The target was a bacterial BrnT family toxin.

Target sequence: MQLVWDENKNTSNKIKHKVSFELASLVFDDPFHLSVLDRIENGEERWQTLGLVGNVVVLLVAHSFVEQDDDEMIRIISARKATKKERQRYEEGR

Starting minibinder: MIPGPVWEKRRRWRRAGLSKRAFAEVILEAQEEADRRVPPDVSLDVYAENFFRGVEAALRRRGADGPAVMAVLRELKREAEEDIERRRAAR

Modelled complex:
Amino acid sequence: MQLVWDENKNTSNKIKHKVSFELASLVFDDPFHLSVLDRIENGEERWQTLGLVGNVVVLLVAHSFVEQDDDEMIRIISARKATKKERQRYEEGR
Amino acid sequence: MIPGPVWEKRRRWRRAGLSKRAFAEVILEAQEEADRRVPPDVSLDVYAENFFRGVEAALRRRGADGPAVMAVLRELKREAEEDIERRRAAR
């Protein structure tokens, strides 16, 4: 599985949310990341994923899922720090 | 939300004959049903149980519950249970 993104959106996201897509990509290395399918838009699956980065911060990453042949790619669309409720969901809703 | 690694194995569904579109629609319906049936603060195992029950129902409503597809569902349920147990052990 490969991770891709638009560098202009990466720049905007760093300004708006102070999270780079490089950092955001690390949520997928969290074996305990949680995902939800948000919607299907123009035939494209739009997902949200919660994951812990560096054992320090939980991020919410909005991304699409793209399949080409036998290759699966995730395109990062936006990323931010999780809210208190989202962190609780990551910890199983306590 | 459901353990991410479980969703990443969607290729098995396609090999079993479930179209990419049907997969997404089934997942959306199952999520909506689980969200209606259980409070947002339930444990992950309770949410997952309701979610997979919804997946089965959505597959049946579509007539997409053939043996190959149902075998994949059983495998993914087992893997989700193992993943949830690993999460508990890591705490």

Every structure and every change in binding described here was predicted by computation, not measured.

## Mutant 1

With p.Leu28Trp in place, predicted binding fell below that of the starting design, which remained the reference. Leu28, on the binder's second helix, had rested against target Leu37 and Ile40. Tryptophan kept only Leu37, and binder Arg91 also lost its hydrogen bond to the backbone of target Glu91. The broad, rigid indole probably fitted this aliphatic patch less well than leucine.

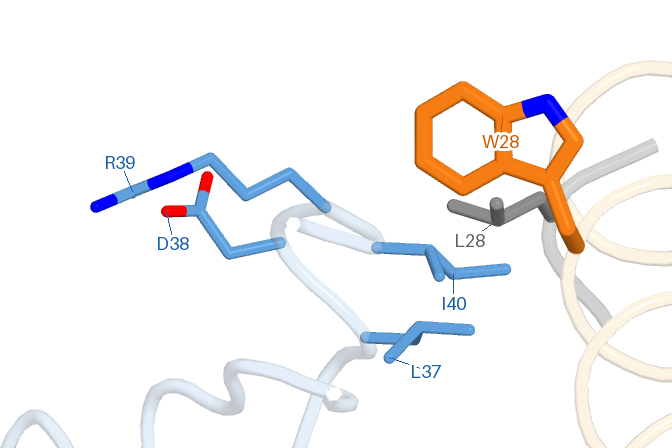
Binder p.Leu28Trp beside target Leu37, Asp38, Arg39 and Ile40, with the old side chain gray, the new one orange and target residues blue. Dashes in these pictures mark polar contacts in a single prediction; some don't hold up in repeat predictions, and the text doesn't count them.

## Mutant 2

Versus the reference, p.Phe23Gly + p.Arg87Lys was predicted to bind far worse. Binder Phe23, in helix 2, had only grazed target Glu45, while Arg87, in helix 4, had lain against target Phe32 and hydrogen-bonded to the backbone of Phe32 and His33. The mutant could not be placed reliably, so its contacts were unknown. Glycine may have loosened the helix, and lysine lacks arginine's wide hydrogen-bonding edge, but the effects could not be separated.

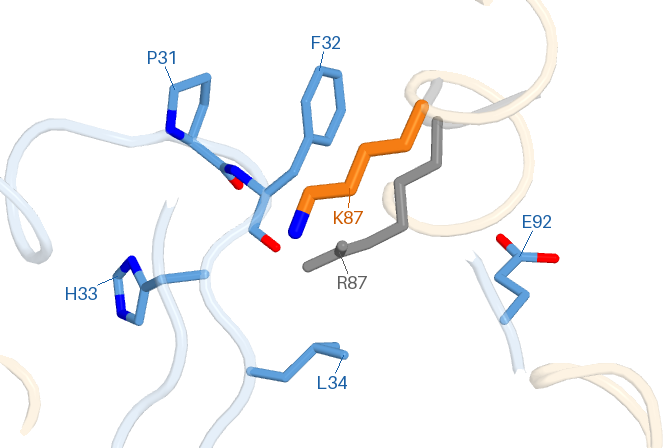
Binder p.Arg87Lys, laid onto the reference pose, near target Phe32 and His33.

## Mutant 3

The binder bearing p.Arg87Phe was predicted to hold the target far less well than the reference. The ring still met target Phe32 and reached Gly93 and Arg94, but the hydrogen bonds to the Phe32 and His33 backbone were gone. Contacts elsewhere were both gained and lost. Nonpolar contact at this position apparently could not stand in for arginine's grip on the main chain.

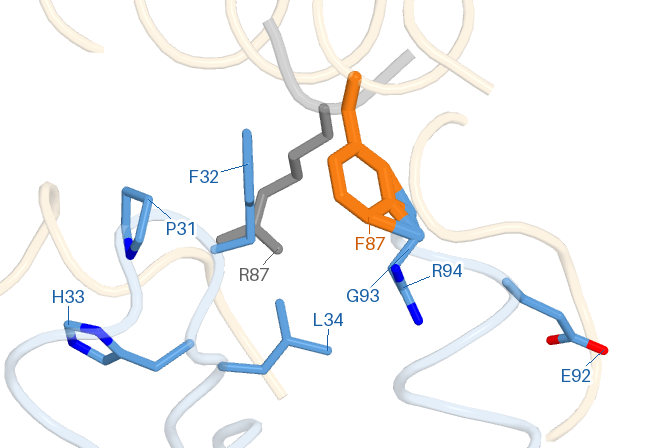
Binder p.Arg87Phe among target Phe32, His33, Gly93 and Arg94.

## Mutant 4

The p.Leu44Tyr replacement enhanced computed affinity, and this mutant became the reference. In binder helix 3, Leu44 had touched target Leu34, whereas tyrosine lay against target Arg94. Binder Ile2 and Val6 took over from Trp7 against target Trp47, and the backbone of binder Gly4 gained further hydrogen bonding to target His33. An aromatic ring is a good partner for arginine, although these distant adjustments may also have contributed.

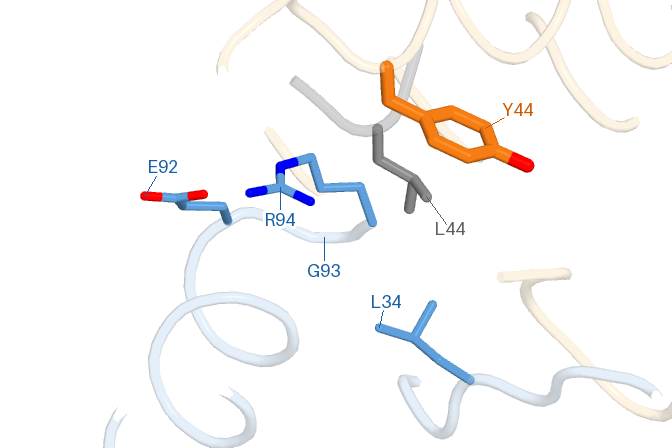
Binder p.Leu44Tyr with target Leu34, Glu92, Gly93 and Arg94.

## Mutant 5

The binding prediction for p.Met1Tyr was essentially no change, so methionine stayed. At the tip of the binder's N-terminal loop, either side chain sat against target Leu34, Ser35, Val36 and Leu50, with tyrosine exchanging target Arg94 for Arg89. This largely hydrophobic surface seemed to accept a ring as readily as a flexible chain.

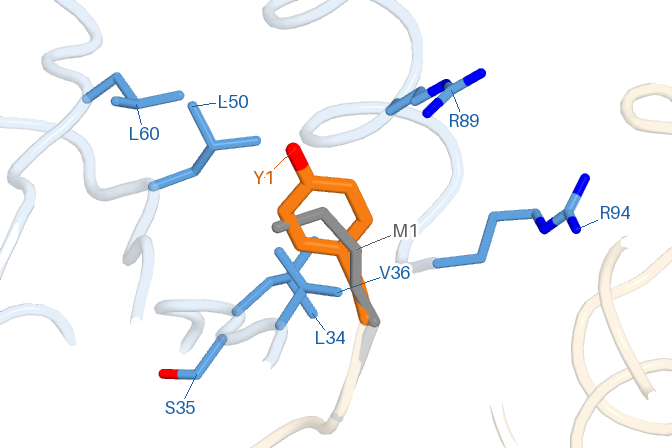
Binder p.Met1Tyr with target Leu34, Ser35, Val36, Leu50, Arg89 and Arg94.

## Mutant 6

The p.Ile27Leu + p.Tyr44Leu mutant was expected to bind far less strongly and was dropped. In binder helix 2, Leu27 kept isoleucine's contact with target Leu37 and added Trp47. Binder Leu44 still touched target Arg94, along with Leu34 and Gly93, so the local contacts did not explain the fall. Undoing the earlier tyrosine gain was a plausible cause, especially as binder Ile2 left target Trp47 and Gly4 lost its added hydrogen bond, but Leu27 could not be cleared.

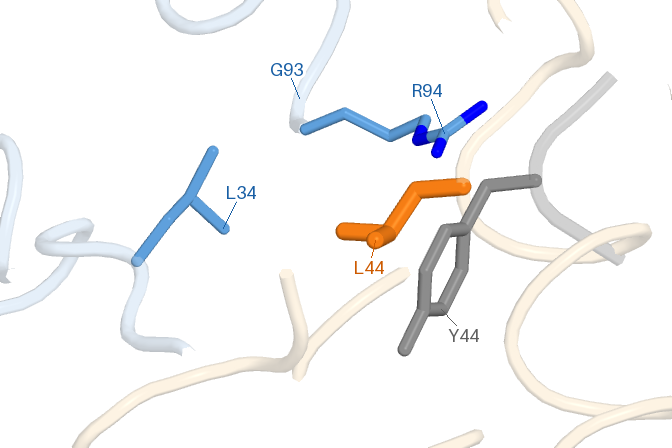
Binder p.Tyr44Leu near target Leu34, Gly93 and Arg94.

## Mutant 7

With p.Pro3Phe + p.Asp83Gln in place, modelled binding rose, and both replacements entered the reference. In the binder's N-terminal loop, Pro3 had only skimmed target His33 and Leu34, whereas phenylalanine settled against Leu34. In helix 4, Asp83 had had no lasting partner, but glutamine hydrogen-bonded to the backbone of target Pro31, its amide offering a donor that aspartate lacks. Binder Tyr44 also gained a bond to the backbone of target Arg89. Either replacement, or both, could have supplied the gain.

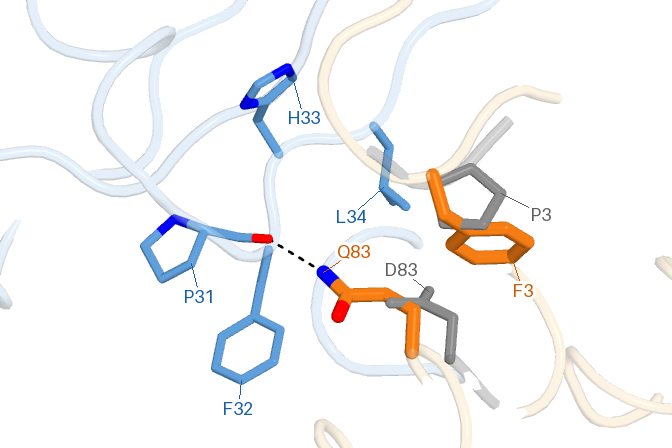
Binder p.Pro3Phe + p.Asp83Gln along target Pro31, Phe32, His33 and Leu34.

## Mutant 8

Against the reference, p.Gly4Leu + p.Ala71Arg bound far worse in the prediction. Binder Gly4, in the N-terminal loop, had hydrogen-bonded through its backbone to target His33. Leucine lost that pairing and merely brushed target Leu34 and Ser35. Position 71, in helix 4, made no stable target contact before or after. A side chain at position 4 probably disturbed the close approach of the backbones, though Arg71 might have affected the binder's fold.

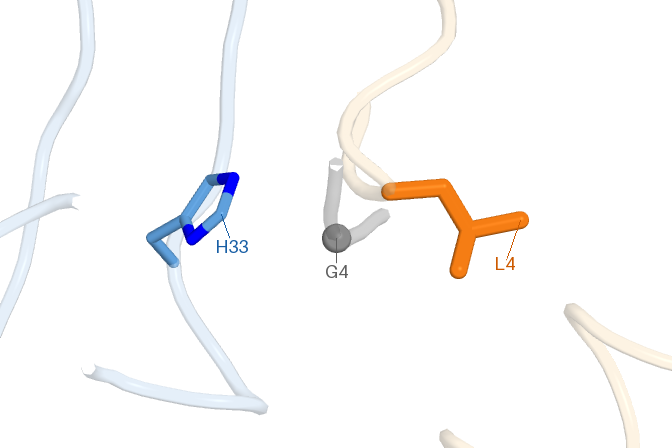
Binder p.Gly4Leu beside target His33.

## Mutant 9

The binder carrying p.Gly4Leu + p.Lys20Leu was predicted to stick far less well than the reference. Gly4 had paired with target His33, and Lys20, in helix 2, had formed a salt bridge with target Glu67. No dependable arrangement of the mutant complex emerged. Leucine at position 4 had now accompanied large losses with different partners, which made it the likelier cause.

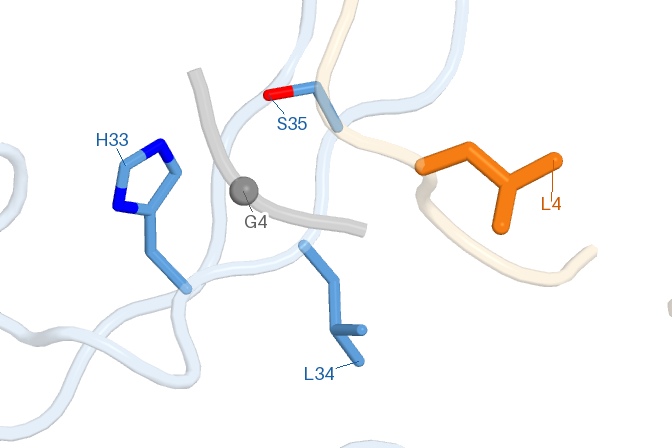
Binder p.Gly4Leu, laid onto the reference pose, near target His33, Leu34 and Ser35.

## Mutant 10

The p.Gln31Phe + p.Tyr44Lys replacements greatly reduced predicted affinity. Binder Gln31, in helix 2, had touched target Leu37 and hydrogen-bonded to its backbone; phenylalanine contacted Val36 and Leu37 without that bond. Tyr44 had engaged target Arg89 and Glu92, and lysine bonded to the backbone of Arg89, Tyr90, Glu92 and Gly93. That richer network did not rescue the mutant, perhaps because losing the glutamine's bond or the tyrosine's ring cost more.

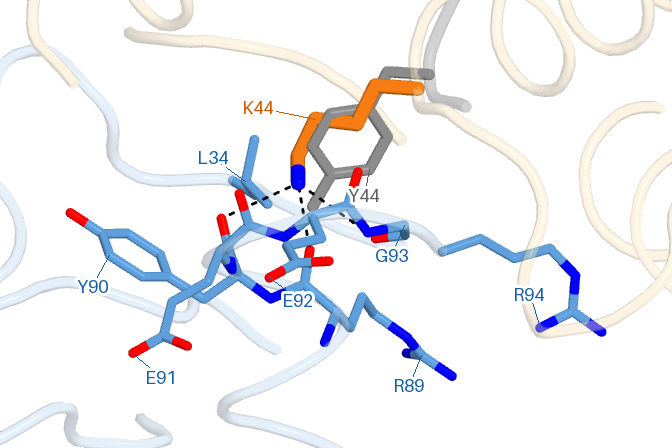
Binder p.Tyr44Lys with target Leu34 and the stretch from Arg89 to Arg94.

## Mutant 11

The predicted result for p.Lys20Leu + p.Ala68Gly was a gain in binding, and the pair was carried into the reference. Binder Leu20 gave up the salt bridge to target Glu67 and only grazed Glu45 and Glu67. Position 68, in helix 4, had no persistent target contact in either form. Elsewhere, the backbone of binder Val42 bonded to target Arg89, and binder Arg91 met target Arg94. Contacts at the replaced positions did not explain the gain, but Leu20 was evidently tolerable here, strengthening the case against Leu4.

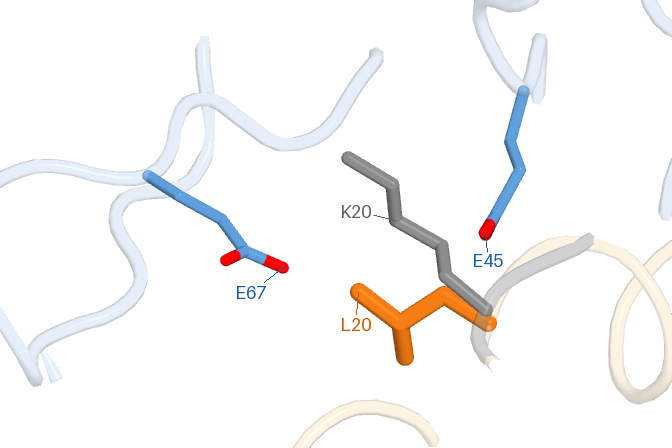
Binder p.Lys20Leu near target Glu45 and Glu67.

## Mutant 12

The p.Tyr44Leu mutant was expected to bind much less strongly than the new reference. Leucine preserved the contacts with target Arg89 and Glu92, including the bond from its own backbone to Glu92, but lost tyrosine's hydrogen bonds to the backbone of target Arg89 and Tyr90. This lone replacement isolated the value of Tyr44, which probably lay in a rigid ring holding a hydroxyl against the target's main chain.

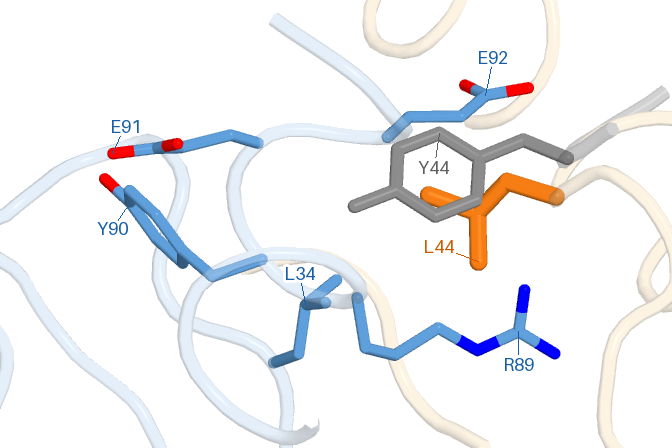
Binder p.Tyr44Leu with target Arg89, Tyr90 and Glu92.

## Mutant 13

With p.Phe23Leu + p.Arg87Lys in place, computed binding fell steeply. Binder Phe23 had by now come to rest on target Trp47, and leucine lost that contact. Arg87 had bridged the backbones of target Phe32 and Tyr90 while touching both residues; lysine kept only the contact with Phe32 and the bond to Tyr90. The binder also shifted on the target. The result agreed with a need for arginine at 87, though the missing ring at 23 may have shared the blame.

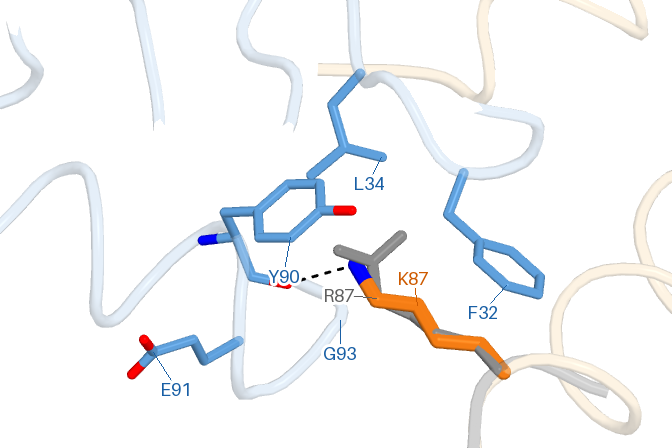
Binder p.Arg87Lys with target Phe32, Leu34 and Tyr90.

## Mutant 14

Compared with the reference, p.Arg14Ala was predicted to bind worse. Arg14, in binder helix 1, had formed salt bridges with target Glu67 and Glu72, whereas alanine found no regular partner. The loss probably reflected removal of a long, positive side chain from this acidic patch, although the distant bridge from binder Arg88 to target Glu92 also disappeared.

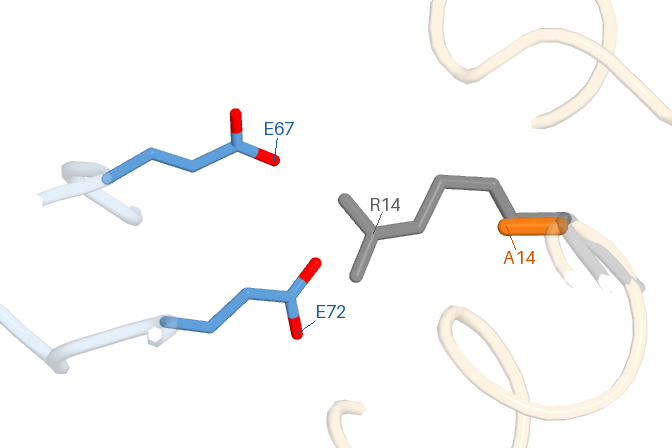
Binder p.Arg14Ala opposite target Glu67 and Glu72.

## Mutant 15

The binder bearing p.Gln31Asn + p.Tyr44Leu held the target far less well than the reference in the model. Asparagine, a methylene shorter than glutamine, scarcely reached target Val36 and Leu37 and lost the bond to the Leu37 backbone. Binder Leu44 touched only target Gly93, abandoning tyrosine's network with Arg89, Tyr90 and Glu92. Since p.Tyr44Leu alone had produced a large loss, the cost of Asn31 remained uncertain.

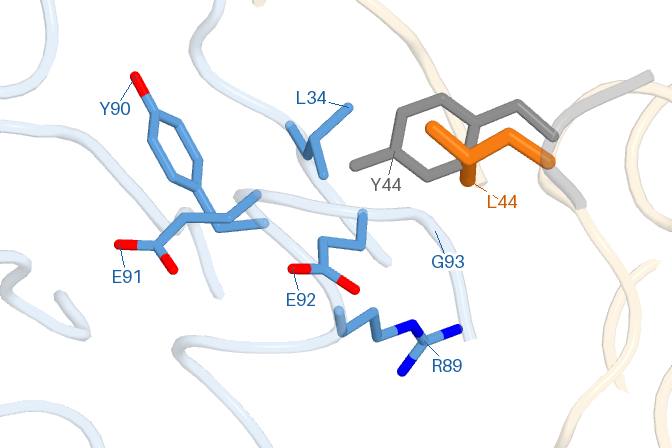
Binder p.Tyr44Leu with target Arg89, Tyr90, Glu92 and Gly93.

## Mutant 16

The p.Arg88Thr replacement reduced predicted affinity and was not kept. Arg88, in binder helix 4, had made a salt bridge with target Glu92, and the short, neutral threonine made no lasting contact. Binder Val42 and Tyr44 also lost hydrogen bonds to the same target segment, suggesting that the bridge helped hold it in place.

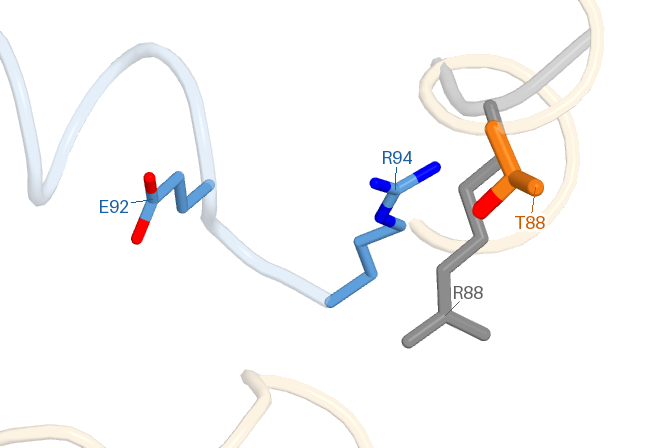
Binder p.Arg88Thr near target Glu92 and Arg94.

## The resulting design

The best design was mutant 11, which carried p.Pro3Phe + p.Lys20Leu + p.Leu44Tyr + p.Ala68Gly + p.Asp83Gln relative to the start. It was predicted to bind far better than the starting design, with a confidently modelled interface.

Final sequence: MIFGPVWEKRRRWRRAGLSLRAFAEVILEAQEEADRRVPPDVSYDVYAENFFRGVEAALRRRGADGPGVMAVLRELKREAEEQIERRRAAR

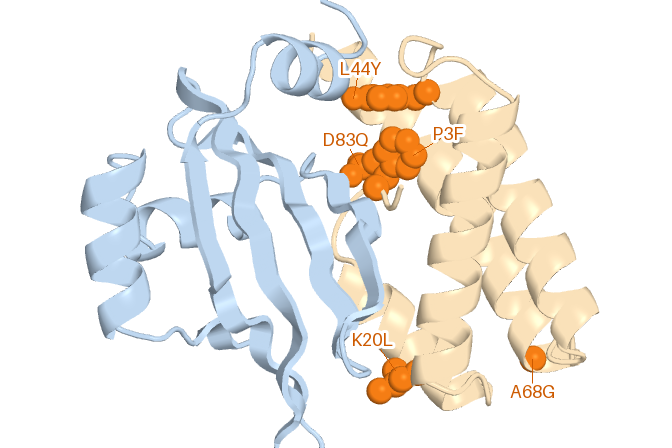
The whole final complex, with the target pale blue, the binder pale orange and the side chains that differ from the start as orange spheres.

The predictions favored a binder that hydrogen-bonded to the target's main chain and made close side-chain contact around those bonds. The clearest cases were tyrosine at binder position 44, against target Arg89, Tyr90 and Glu92, and arginine at 87, spanning target Phe32 and Tyr90. Single replacements also supported arginines at binder positions 14 and 88, facing target glutamates, and leucine at 28, on target Leu37 and Ile40. Position 1 accepted methionine or tyrosine.

Paired replacements gave less certain support to other binder residues: glycine at 4 for backbone pairing with target His33, glutamines at 31 and 83 to reach the backbone of target Leu37 and Pro31, and phenylalanines at 3 and 23 to cover target Leu34 and Trp47. The predictions argued against added bulk at 28 and probably at 4, against removing the positive charge at 14 or 88, and most clearly against trading the hydrogen-bonding side chains at 44 and 87 for purely hydrophobic ones.